# Mutating an antibody Fv against a carrier domain

## The starting design and how it sits

The target is a carrier domain-containing protein from Pseudomonadota, possibly just one domain of it. The binder is an antibody Fv.

Target sequence: MDKIRAFIEEQFLVEFDDDDFPEDTNLFKEGVMDSFGYVQLCRFLEREFAITFTEAEMTGNVLVSLSQIRDTVAAKLKQNG

Starting design: VH: EVQLLESGGGLVQPGGSLRLSCAASGFTFSYYALSWVRQAPGKGLELVSDIQGLGILGATYYSDSVKDRFTISRDDSKNTLYLQMNSLRAEDTAVYYCTVILFGYLAYWGQGTLVTVSS VL: DIQLTQSPSSLSASVGDRVTITCRASQSKYKNRRNVVHWYQQKPGKAPKLLIYRDSNLQSGVPSRFSGSGSGTDFTLTISSLQPEDFATYYCQHSGGRYSTFGGGTKVEIK

Backbone model:
Amino acid sequence: MDKIRAFIEEQFLVEFDDDDFPEDTNLFKEGVMDSFGYVQLCRFLEREFAITFTEAEMTGNVLVSLSQIRDTVAAKLKQNG
Amino acid sequence: EVQLLESGGGLVQPGGSLRLSCAASGFTFSYYALSWVRQAPGKGLELVSDIQGLGILGATYYSDSVKDRFTISRDDSKNTLYLQMNSLRAEDTAVYYCTVILFGYLAYWGQGTLVTVSS
Amino acid sequence: DIQLTQSPSSLSASVGDRVTITCRASQSKYKNRRNVVHWYQQKPGKAPKLLIYRDSNLQSGVPSRFSGSGSGTDFTLTISSLQPEDFATYYCQHSGGRYSTFGGGTKVEIK
């Protein structure tokens, strides 16, 4: 079970589905997530995966989909390893 | 304690312009989406515009009634939200409220500033 | 987009009465996102304030006589024992999709 997916589904009250709500859905454009929710997601990722986001990373290119978030976490974990 | 204080309302003729400001304190301003909600005299609530925090590109919304006439902006260094209102019409007459958005709900509201558009 | 219909538009009740206000969403527009409704109280001459968020959660400082419930298309705000200070207009708000929509409001008058 993907912890990132579960957090997003619980926090933002959505269910990912290949047909209606795929994992590449832009969560900001769909109105699912706002900037405060994004801050909470980033703090969850830092805690859960022991990674760190700089302020520039948080405010630069916003991670807008589950697929982008997974790719970014994976890349951060490679840097630590 | 969260505080929101709107200013800049007043009487203006149709076709005129006003700029509303909302001074904010008591929270980390840059983390939050903000909105302007208006209420015409004796009427209900209407979302005018909102803006995301964190410098998110393409992150503004306008209702159809104000699109292309109003511009929302924020200055995070001054903890201030703005609404530039151009080409004002009589139907824009309302109290304008500044709000803080959390997970889509409007958690905190200012006291409002009255805009009257009349000849 | 989702439209919200509040009923009744106004009501008159006595202190101590149980009052129920309803908010109906026009439909569940996207299949995997349920409707989420919030409630606001506005007293004459004052700004609105949040009462209930995400259907049923009481905002800090709100008396426990206020409760929210509902799912799908039908949502309710209940005041279990109406008090004189509850004279106000109540609004529901839907926060799904791209932007917020408000119900038309319910004015509660005390007899």
């Amino acid at each position: 079970m993907d912890k990132i997916r579960a957090f997003i589904e619980e926090q933002f009250l959505v269910e990912f589905d290949d047909d209606d709500f795929p994992e590449d859905t832009n969560l900001f454009k769909e109105g699912v997530m706002d900037s405060f929710g994004y801050v909470q997601l980033c703090r969850f990722l830092e805690r859960e995966f022991a990674i760190t986001f700089t302020e520039a990373e948080m405010t630069g290119n916003v991670l807008v989909s589950l697929s982008q978030i997974r790719d970014t976490v994976a890349a951060k974990l490679k840097q630590n390893g | 304690e969260v505080q929101l204080l709107e200013s800049g309302g007043g009487l203006v003729q149709p076709g005129g312009s006003l700029r509303l400001s909302c001074a904010a304190s008591g929270f980390t301003f840059s983390y939050y989406a903000l909105s302007w909600v208006r209420q015409a005299p004796g009427k209900g609530l209407e979302l005018v515009s909102d803006i995301q925090g964190l410098g998110i590109l393409g992150a503004t919304y306008y209702s159809d009634s104000v699109k292309d006439r109003f511009t929302i902006s924020r200055d995070d260094s001054k903890n201030t939200l703005y609404l530039q209102m151009n080409s004002l019409r009589a139907e824009d007459t309302a109290v304008y409220y500044c709000t803080v958005i959390l997970f889509g709900y409007l958690a905190y509201w200012g006291q409002g500033t009255l805009v009257t558009v009349s000849s | 987009d989702i439209q919200l219909t509040q009923s009744p538009s106004s009501l008159s009740a006595s202190v101590g009465d149980r009052v129920t206000i309803t908010c109906r969403a026009s439909q569940s527009k996207y299949k995997n996102r349920r409707n989420v409704v919030h409630w606001y109280q506005q007293k004459p001459g004052k700004a609105p304030k949040l009462l209930i968020y995400r259907d049923s959660n009481l905002q800090s400082g709100v008396p426990s006589r206020f409760s929210g419930s509902g799912s799908g298309t039908d949502f309710t705000l209940t005041i279990s024992s109406l008090q004189p200070e509850d004279f106000a207009t109540y609004y529901c708000q839907h926060s799904g999709g791209r932007y917020s929509t408000f119900g038309g409001g319910t004015k509660v008058e005390i007899k």

No experiment stands behind any structure or binding outcome here; all are predictions. Numbering runs sequentially along each chain. Binder residues are marked heavy or light, and unmarked residues belong to the target.

The heavy chain gathers around D34 and the helix that follows it. Heavy Y31, A33, Q52 and G53 hydrogen-bond to S35, while heavy Y32, L102 and F103 lie against F36. The backbones of heavy F103 and G104 bond to D34. Alongside, the light chain meets loop residues L13, V14 and V32.

Each step mutates the reference, meaning the best design so far, and is compared with it.

## Step 1: heavy Y31I and light R33V

The heavy Y31I and light R33V mutant should bind about as well as the reference, which stays unchanged. Heavy I31 in CDR-H1 keeps the backbone bonds to S35 and F36 and the packing on V39. Light V33 in CDR-L1 still touches V14 and V32 but loses arginine's bond to the E30 backbone. New contacts from neighbouring light N32 and R34 may compensate.

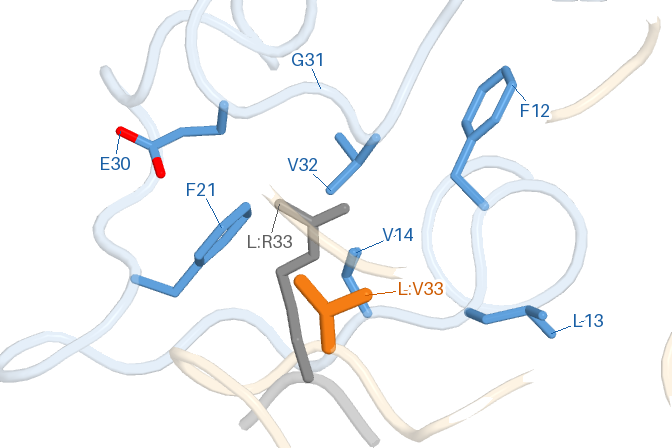
Light R33V near V14, E30 and V32, with the old side chain gray, the new one orange and target residues blue. Each close-up shows one of several predicted models, with close polar atoms joined by dashes; the text counts only contacts that most of the models share.

## Step 2: heavy Y31D/L54F/F103V and light G97S

Swapping in heavy Y31D/L54F/F103V and light G97S is predicted to weaken binding. Heavy D31 loses the backbone bonds, and heavy F54 in CDR-H2 trades S35, Y38 and T59 for M58. In CDR-H3, the small heavy V103 keeps F12 but no longer reaches Q11, F36 or G37. Light position 97 is peripheral either way. The heavy-chain losses probably matter, but cannot be separated.

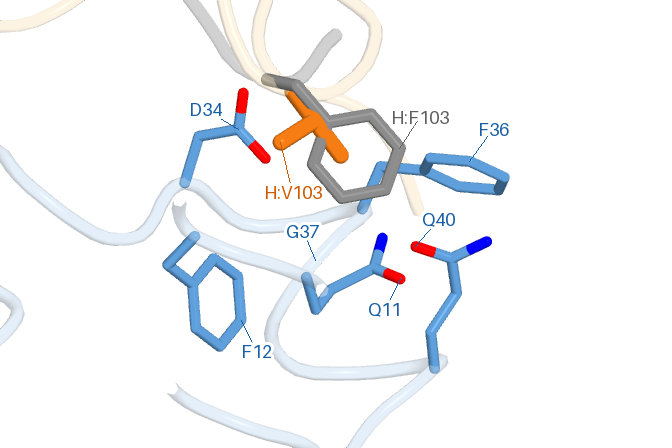
Heavy F103V near Q11, F12, F36 and G37.

## Step 3: heavy Y32W/A33W/I56F/F103Y

Against the reference, heavy Y32W/A33W/I56F/F103Y ranks far lower for predicted binding. No reliable pose emerges, so there are no new contacts to read. Every mutation adds bulk around F28, S35 or F36. Crowding is plausible, but no single mutation can be blamed.

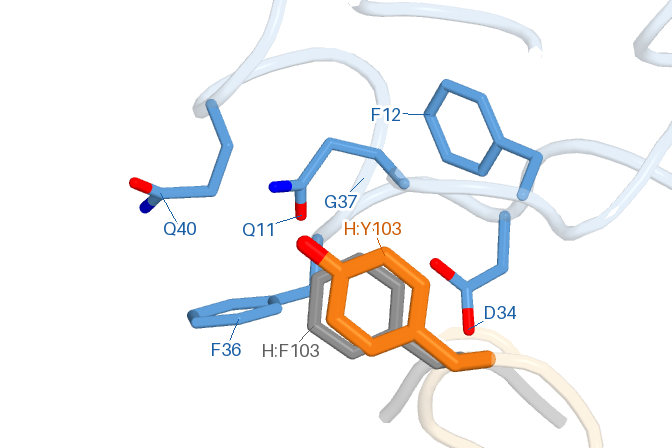
Heavy F103Y with Q11, F12, D34 and F36.

## Step 4: heavy Y31I/F103Y

With heavy Y31I/F103Y included, the binder is expected to outbind the reference, and both mutations are carried forward. Heavy I31 preserves its predecessor's contacts. Heavy Y103 keeps a ring against F12, F36 and G37 and now hydrogen-bonds to Q11. Tyrosine suits a hydrophobic patch with a polar rim, so that bond is a plausible contributor, although neither mutation is tested alone.

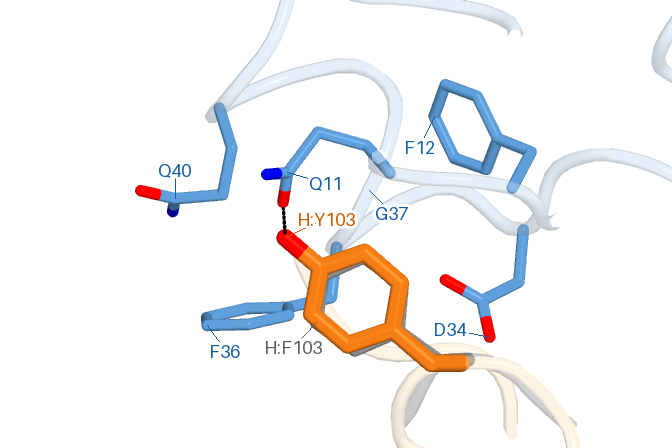
Heavy F103Y beside Q11, F12, F36 and G37.

## Step 5: heavy Q52R/L54V/L102N/Y103K

Next comes heavy Q52R/L54V/L102N/Y103K, and predicted affinity falls sharply. The complex cannot be placed with confidence. Heavy L102 and Y103 had covered F36, so putting polar and charged side chains there probably hurts. Changing heavy Q52 and L54 may also disturb the fit around S35.

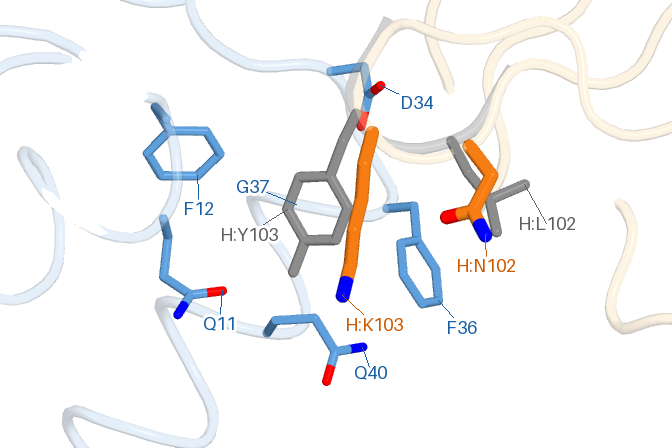
Heavy Y103K and L102N near F12, D34 and F36, with the variant laid onto the earlier design's pose.

## Step 6: heavy G55P

The heavy G55P mutant should bind less tightly than the reference. Glycine has no stable contact here, whereas proline touches Y38, M58 and T59. These added contacts do not explain the decline. Proline restricts the backbone, which may be awkward for this version of CDR-H2.

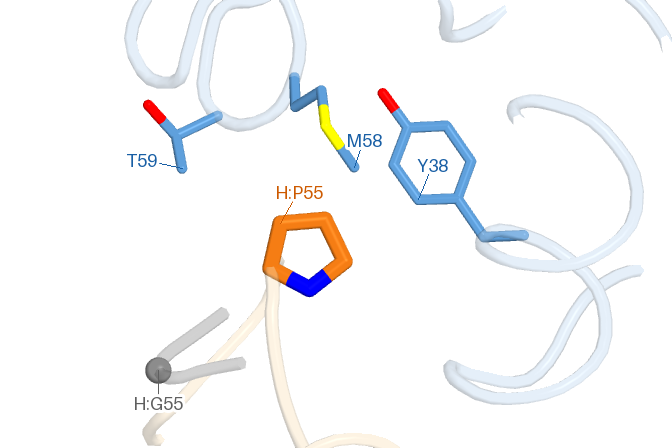
Heavy G55P near Y38, M58 and T59, with the old binder laid onto the new pose.

## Step 7: heavy I56K/L102M/Y103S and light V36I

Introducing heavy I56K/L102M/Y103S and light V36I leaves a weaker predicted binder. Heavy M102 and light I36 retain F36 and L13 respectively. Heavy K56, however, leaves F28 and S35 for T59, and heavy S103 keeps only its backbone bond to D34. Lost hydrophobic cover is the likely cost.

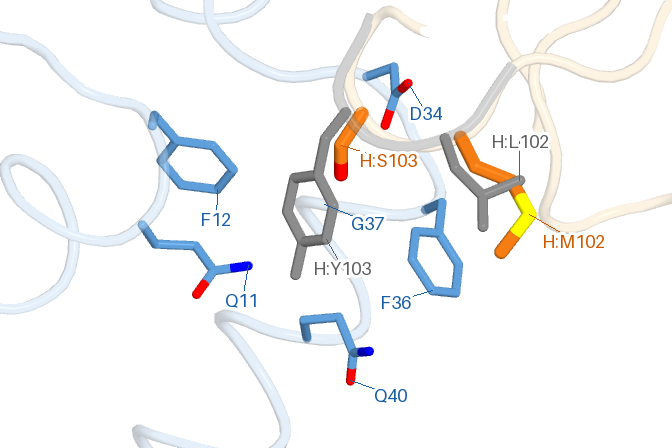
Heavy Y103S and L102M near F12, D34 and F36.

## Step 8: heavy G104Y

Compared with the reference, heavy G104Y ranks higher for predicted binding and becomes the new reference. Glycine offers only a backbone bond to D34. Tyrosine keeps it, lies along the loop from G31 to D34, and hydrogen-bonds to the M33 backbone. This lone mutation apparently fills unused space without sacrificing the existing anchor.

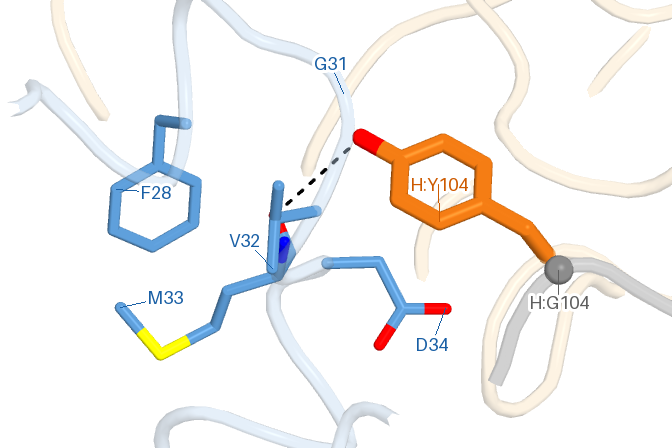
Heavy G104Y beside G31, V32, M33 and D34.

## Step 9: heavy L54I/I56L/Y103L and light V36T

Carrying heavy L54I/I56L/Y103L and light V36T, the binder is expected to underperform the reference. Heavy I54 moves from Y38 to T59, heavy L56 extends from F28 to D34, S35 and Y38, and light T36 stays on L13. Heavy L103 retains F12 and F36 but loses G37 and the Q11 bond, a plausible cost. Heavy I31 and A33 also lose their backbone bonds to the helix.

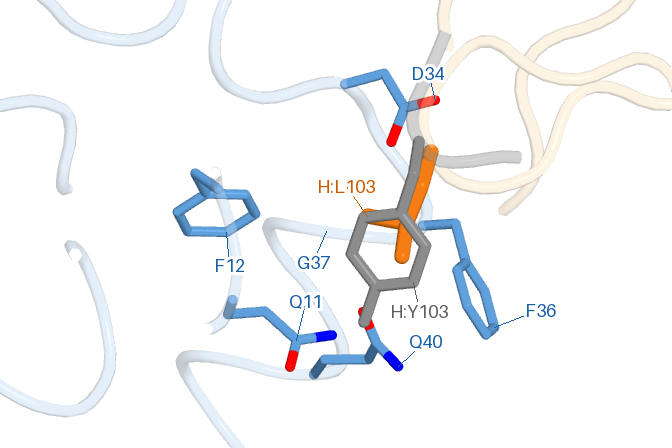
Heavy Y103L near Q11, F12, F36 and G37.

## Step 10: light V36A

The mutation is light V36A, and predicted affinity holds, so the reference stands. Alanine only grazes L13, where valine packed against it. Elsewhere, light K29 gains a salt bridge to E15 while light K31 loses one to E30. The valine contact seems dispensable.

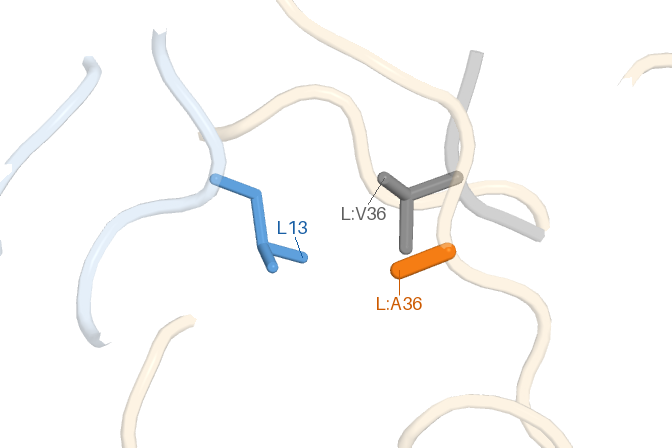
Light V36A beside L13.

## Step 11: heavy G53L/Y103N

The heavy G53L/Y103N mutant should bind far more weakly than the reference. Heavy N103 bonds to Q40 but gives up Q11 and the packing on F12, F36 and G37. Heavy L53 keeps its backbone bond to S35 and adds a side chain against it, while heavy I31 and A33 lose their backbone bonds. Both mutations may contribute.

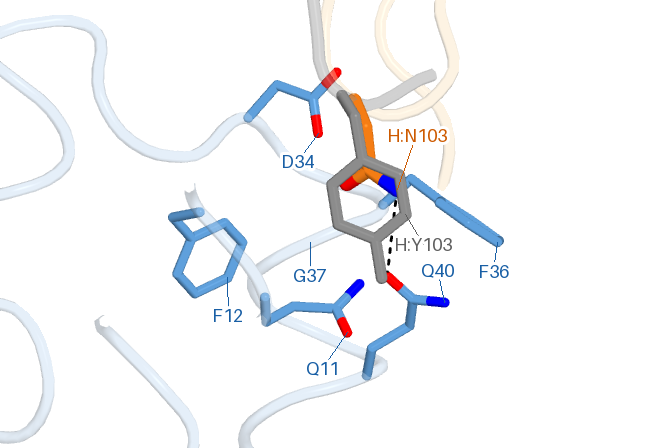
Heavy Y103N near F12, F36 and Q40.

## Step 12: heavy L102F

Substituting heavy L102F is predicted to give a weaker binder. Both side chains pack on F36, so the ring wins no new partner, and a distant contact between heavy L57 and N61 disappears. The contacts explain little; leucine may simply fit better.

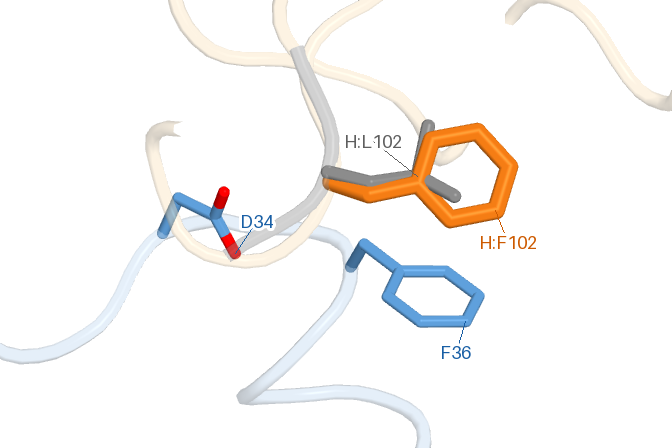
Heavy L102F near D34 and F36.

## Step 13: heavy G53R

Set against the reference, heavy G53R ranks lower for predicted binding. Like leucine in step 11, arginine keeps the backbone bond and presses on S35, while heavy I31 and A33 lose their bonds to the helix. The repeated pattern suggests little room for a large side chain here.

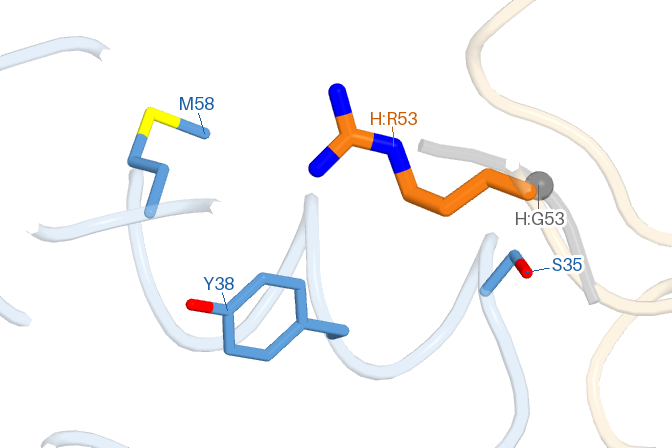
Heavy G53R with S35, Y38 and M58.

## Step 14: heavy L54K/I56L and light Y30R/R33I

With heavy L54K/I56L and light Y30R/R33I, the binder is expected to outbind the reference, and all four mutations are carried forward. Heavy K54 leaves Y38 to touch T59 and form a salt bridge with E55. Heavy L56 covers F28, D34, S35 and Y38. Light I33 gives up V14 and the E30 bond to pack on F21 and V32, while light R30 only brushes E30.

Charge pairing and broader packing could both help, but no mutation is isolated, and heavy I56L also appeared in the weaker step 9. The backbone bonds of heavy I31 and A33 vanish here too, so their loss alone need not be harmful.

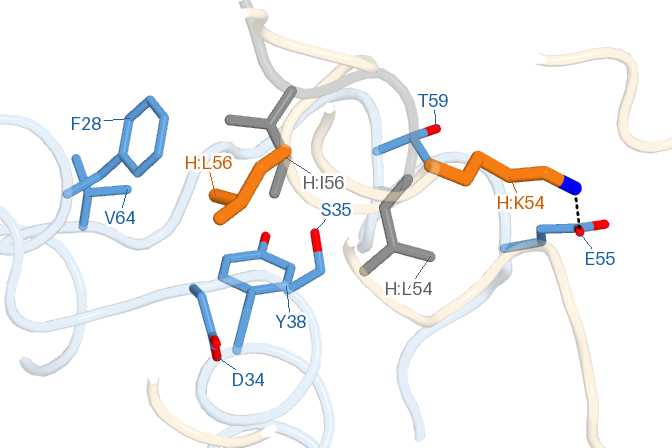
Heavy I56L and L54K near F28, S35, Y38, E55 and T59.

## Step 15: light R34K

Now light R34K is introduced, and predicted affinity is maintained. Lysine reproduces arginine's packing on L13 and its backbone bond to that residue, neither of which needs a guanidinium group. The reference keeps arginine.

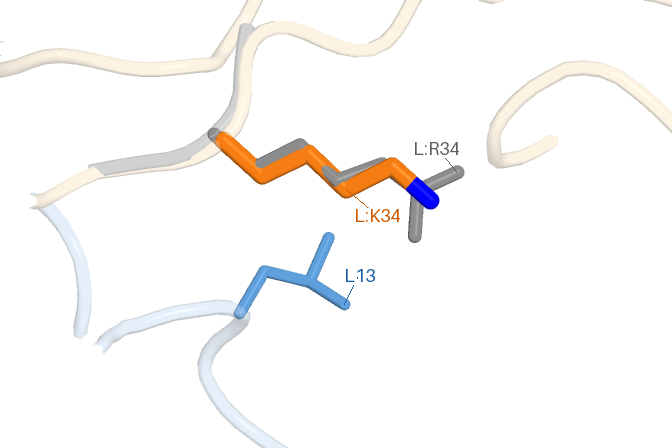
Light R34K beside L13.

## Step 16: light K31S

The light K31S mutant should bind much as the reference does, and is not adopted. Serine loses both the packing and the salt bridge with D20. That charge pair apparently adds little, perhaps because water competes for it.

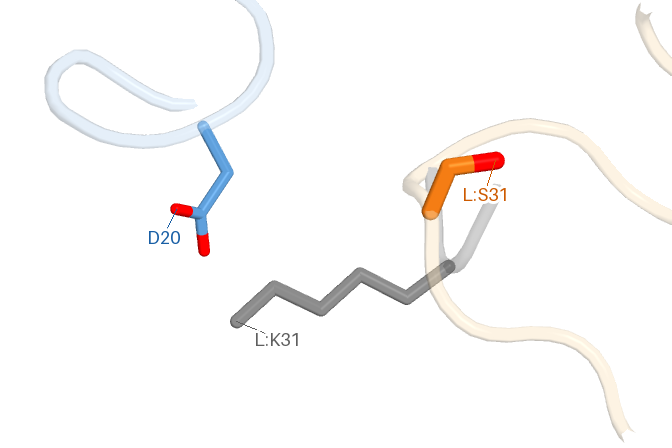
Light K31S near D20.

## Step 17: heavy G55P and light R34K

Swapping in heavy G55P and light R34K leaves predicted binding about level, so the reference stays. Light K34 again preserves the L13 contacts. Heavy P55 rests on S35, Y38 and V39, whereas glycine only skimmed Y38, M58 and T59. Proline sits differently than in step 6 and carries no evident penalty, possibly because its neighbours have changed.

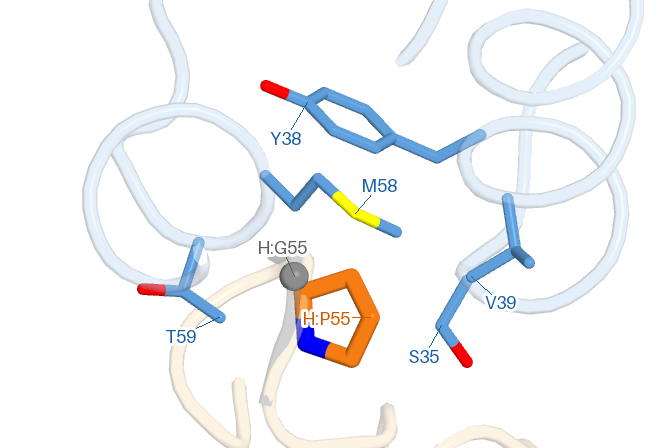
Heavy G55P beside S35, Y38 and V39.

## Step 18: heavy Y103R

Relative to the reference, heavy Y103R ranks lower for predicted binding. Arginine hydrogen-bonds to Q11 and Q40 and keeps the backbone bond to D34, but no longer packs on F12, F36 or G37. This single mutation suggests that polar bonds cannot replace the ring's packing.

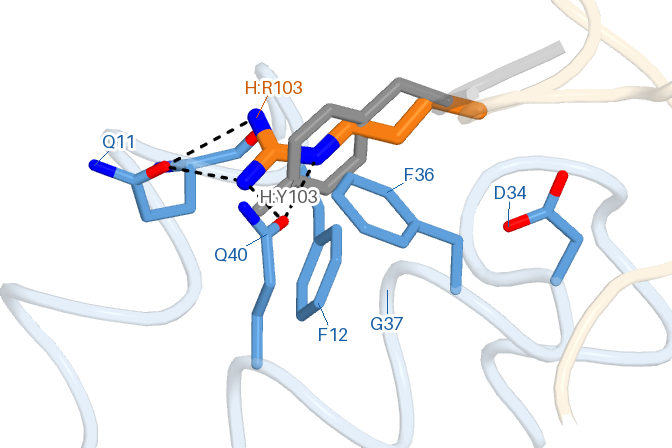
Heavy Y103R near Q11, F12, F36 and Q40.

## The final design

The best design is the one from step 14, carrying heavy Y31I/L54K/I56L/F103Y/G104Y and light Y30R/R33I. It is predicted to bind far better than the start, with a confidently modelled interface.

Final design: VH: EVQLLESGGGLVQPGGSLRLSCAASGFTFSIYALSWVRQAPGKGLELVSDIQGKGLLGATYYSDSVKDRFTISRDDSKNTLYLQMNSLRAEDTAVYYCTVILYYYLAYWGQGTLVTVSS VL: DIQLTQSPSSLSASVGDRVTITCRASQSKRKNIRNVVHWYQQKPGKAPKLLIYRDSNLQSGVPSRFSGSGSGTDFTLTISSLQPEDFATYYCQHSGGRYSTFGGGTKVEIK

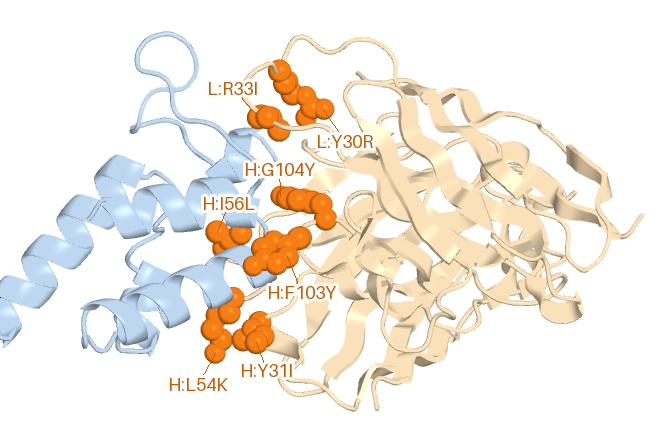
The whole final complex, with the target pale blue, the binder pale orange and side chains that differ from the start as orange spheres.

## What this target wants from a binder

The predictions favor an aromatic core in CDR-H3. Tyrosine at heavy 103 covers F12, F36 and G37 while bonding to Q11, and tyrosine at heavy 104 lies along the G31 to D34 loop. Both anchor D34 through their backbones. At heavy 102, leucine is preferred to phenylalanine against F36.

In CDR-H2, they favor glycine at heavy 53, with heavy Q52 bonding to S35. Lysine at heavy 54 facing E55, leucine at heavy 56 over F28 and Y38, and isoleucine at light 33 against F21 and V32 are supported only as part of a group. Light positions 31, 34 and 36 tolerate the single mutations tried.

The predictions argue against giving up the ring at heavy 103, placing a large side chain at heavy 53, or enlarging several residues around S35 and F36 at once. Proline at heavy 55 brings no predicted gain, even though it touches more of the target.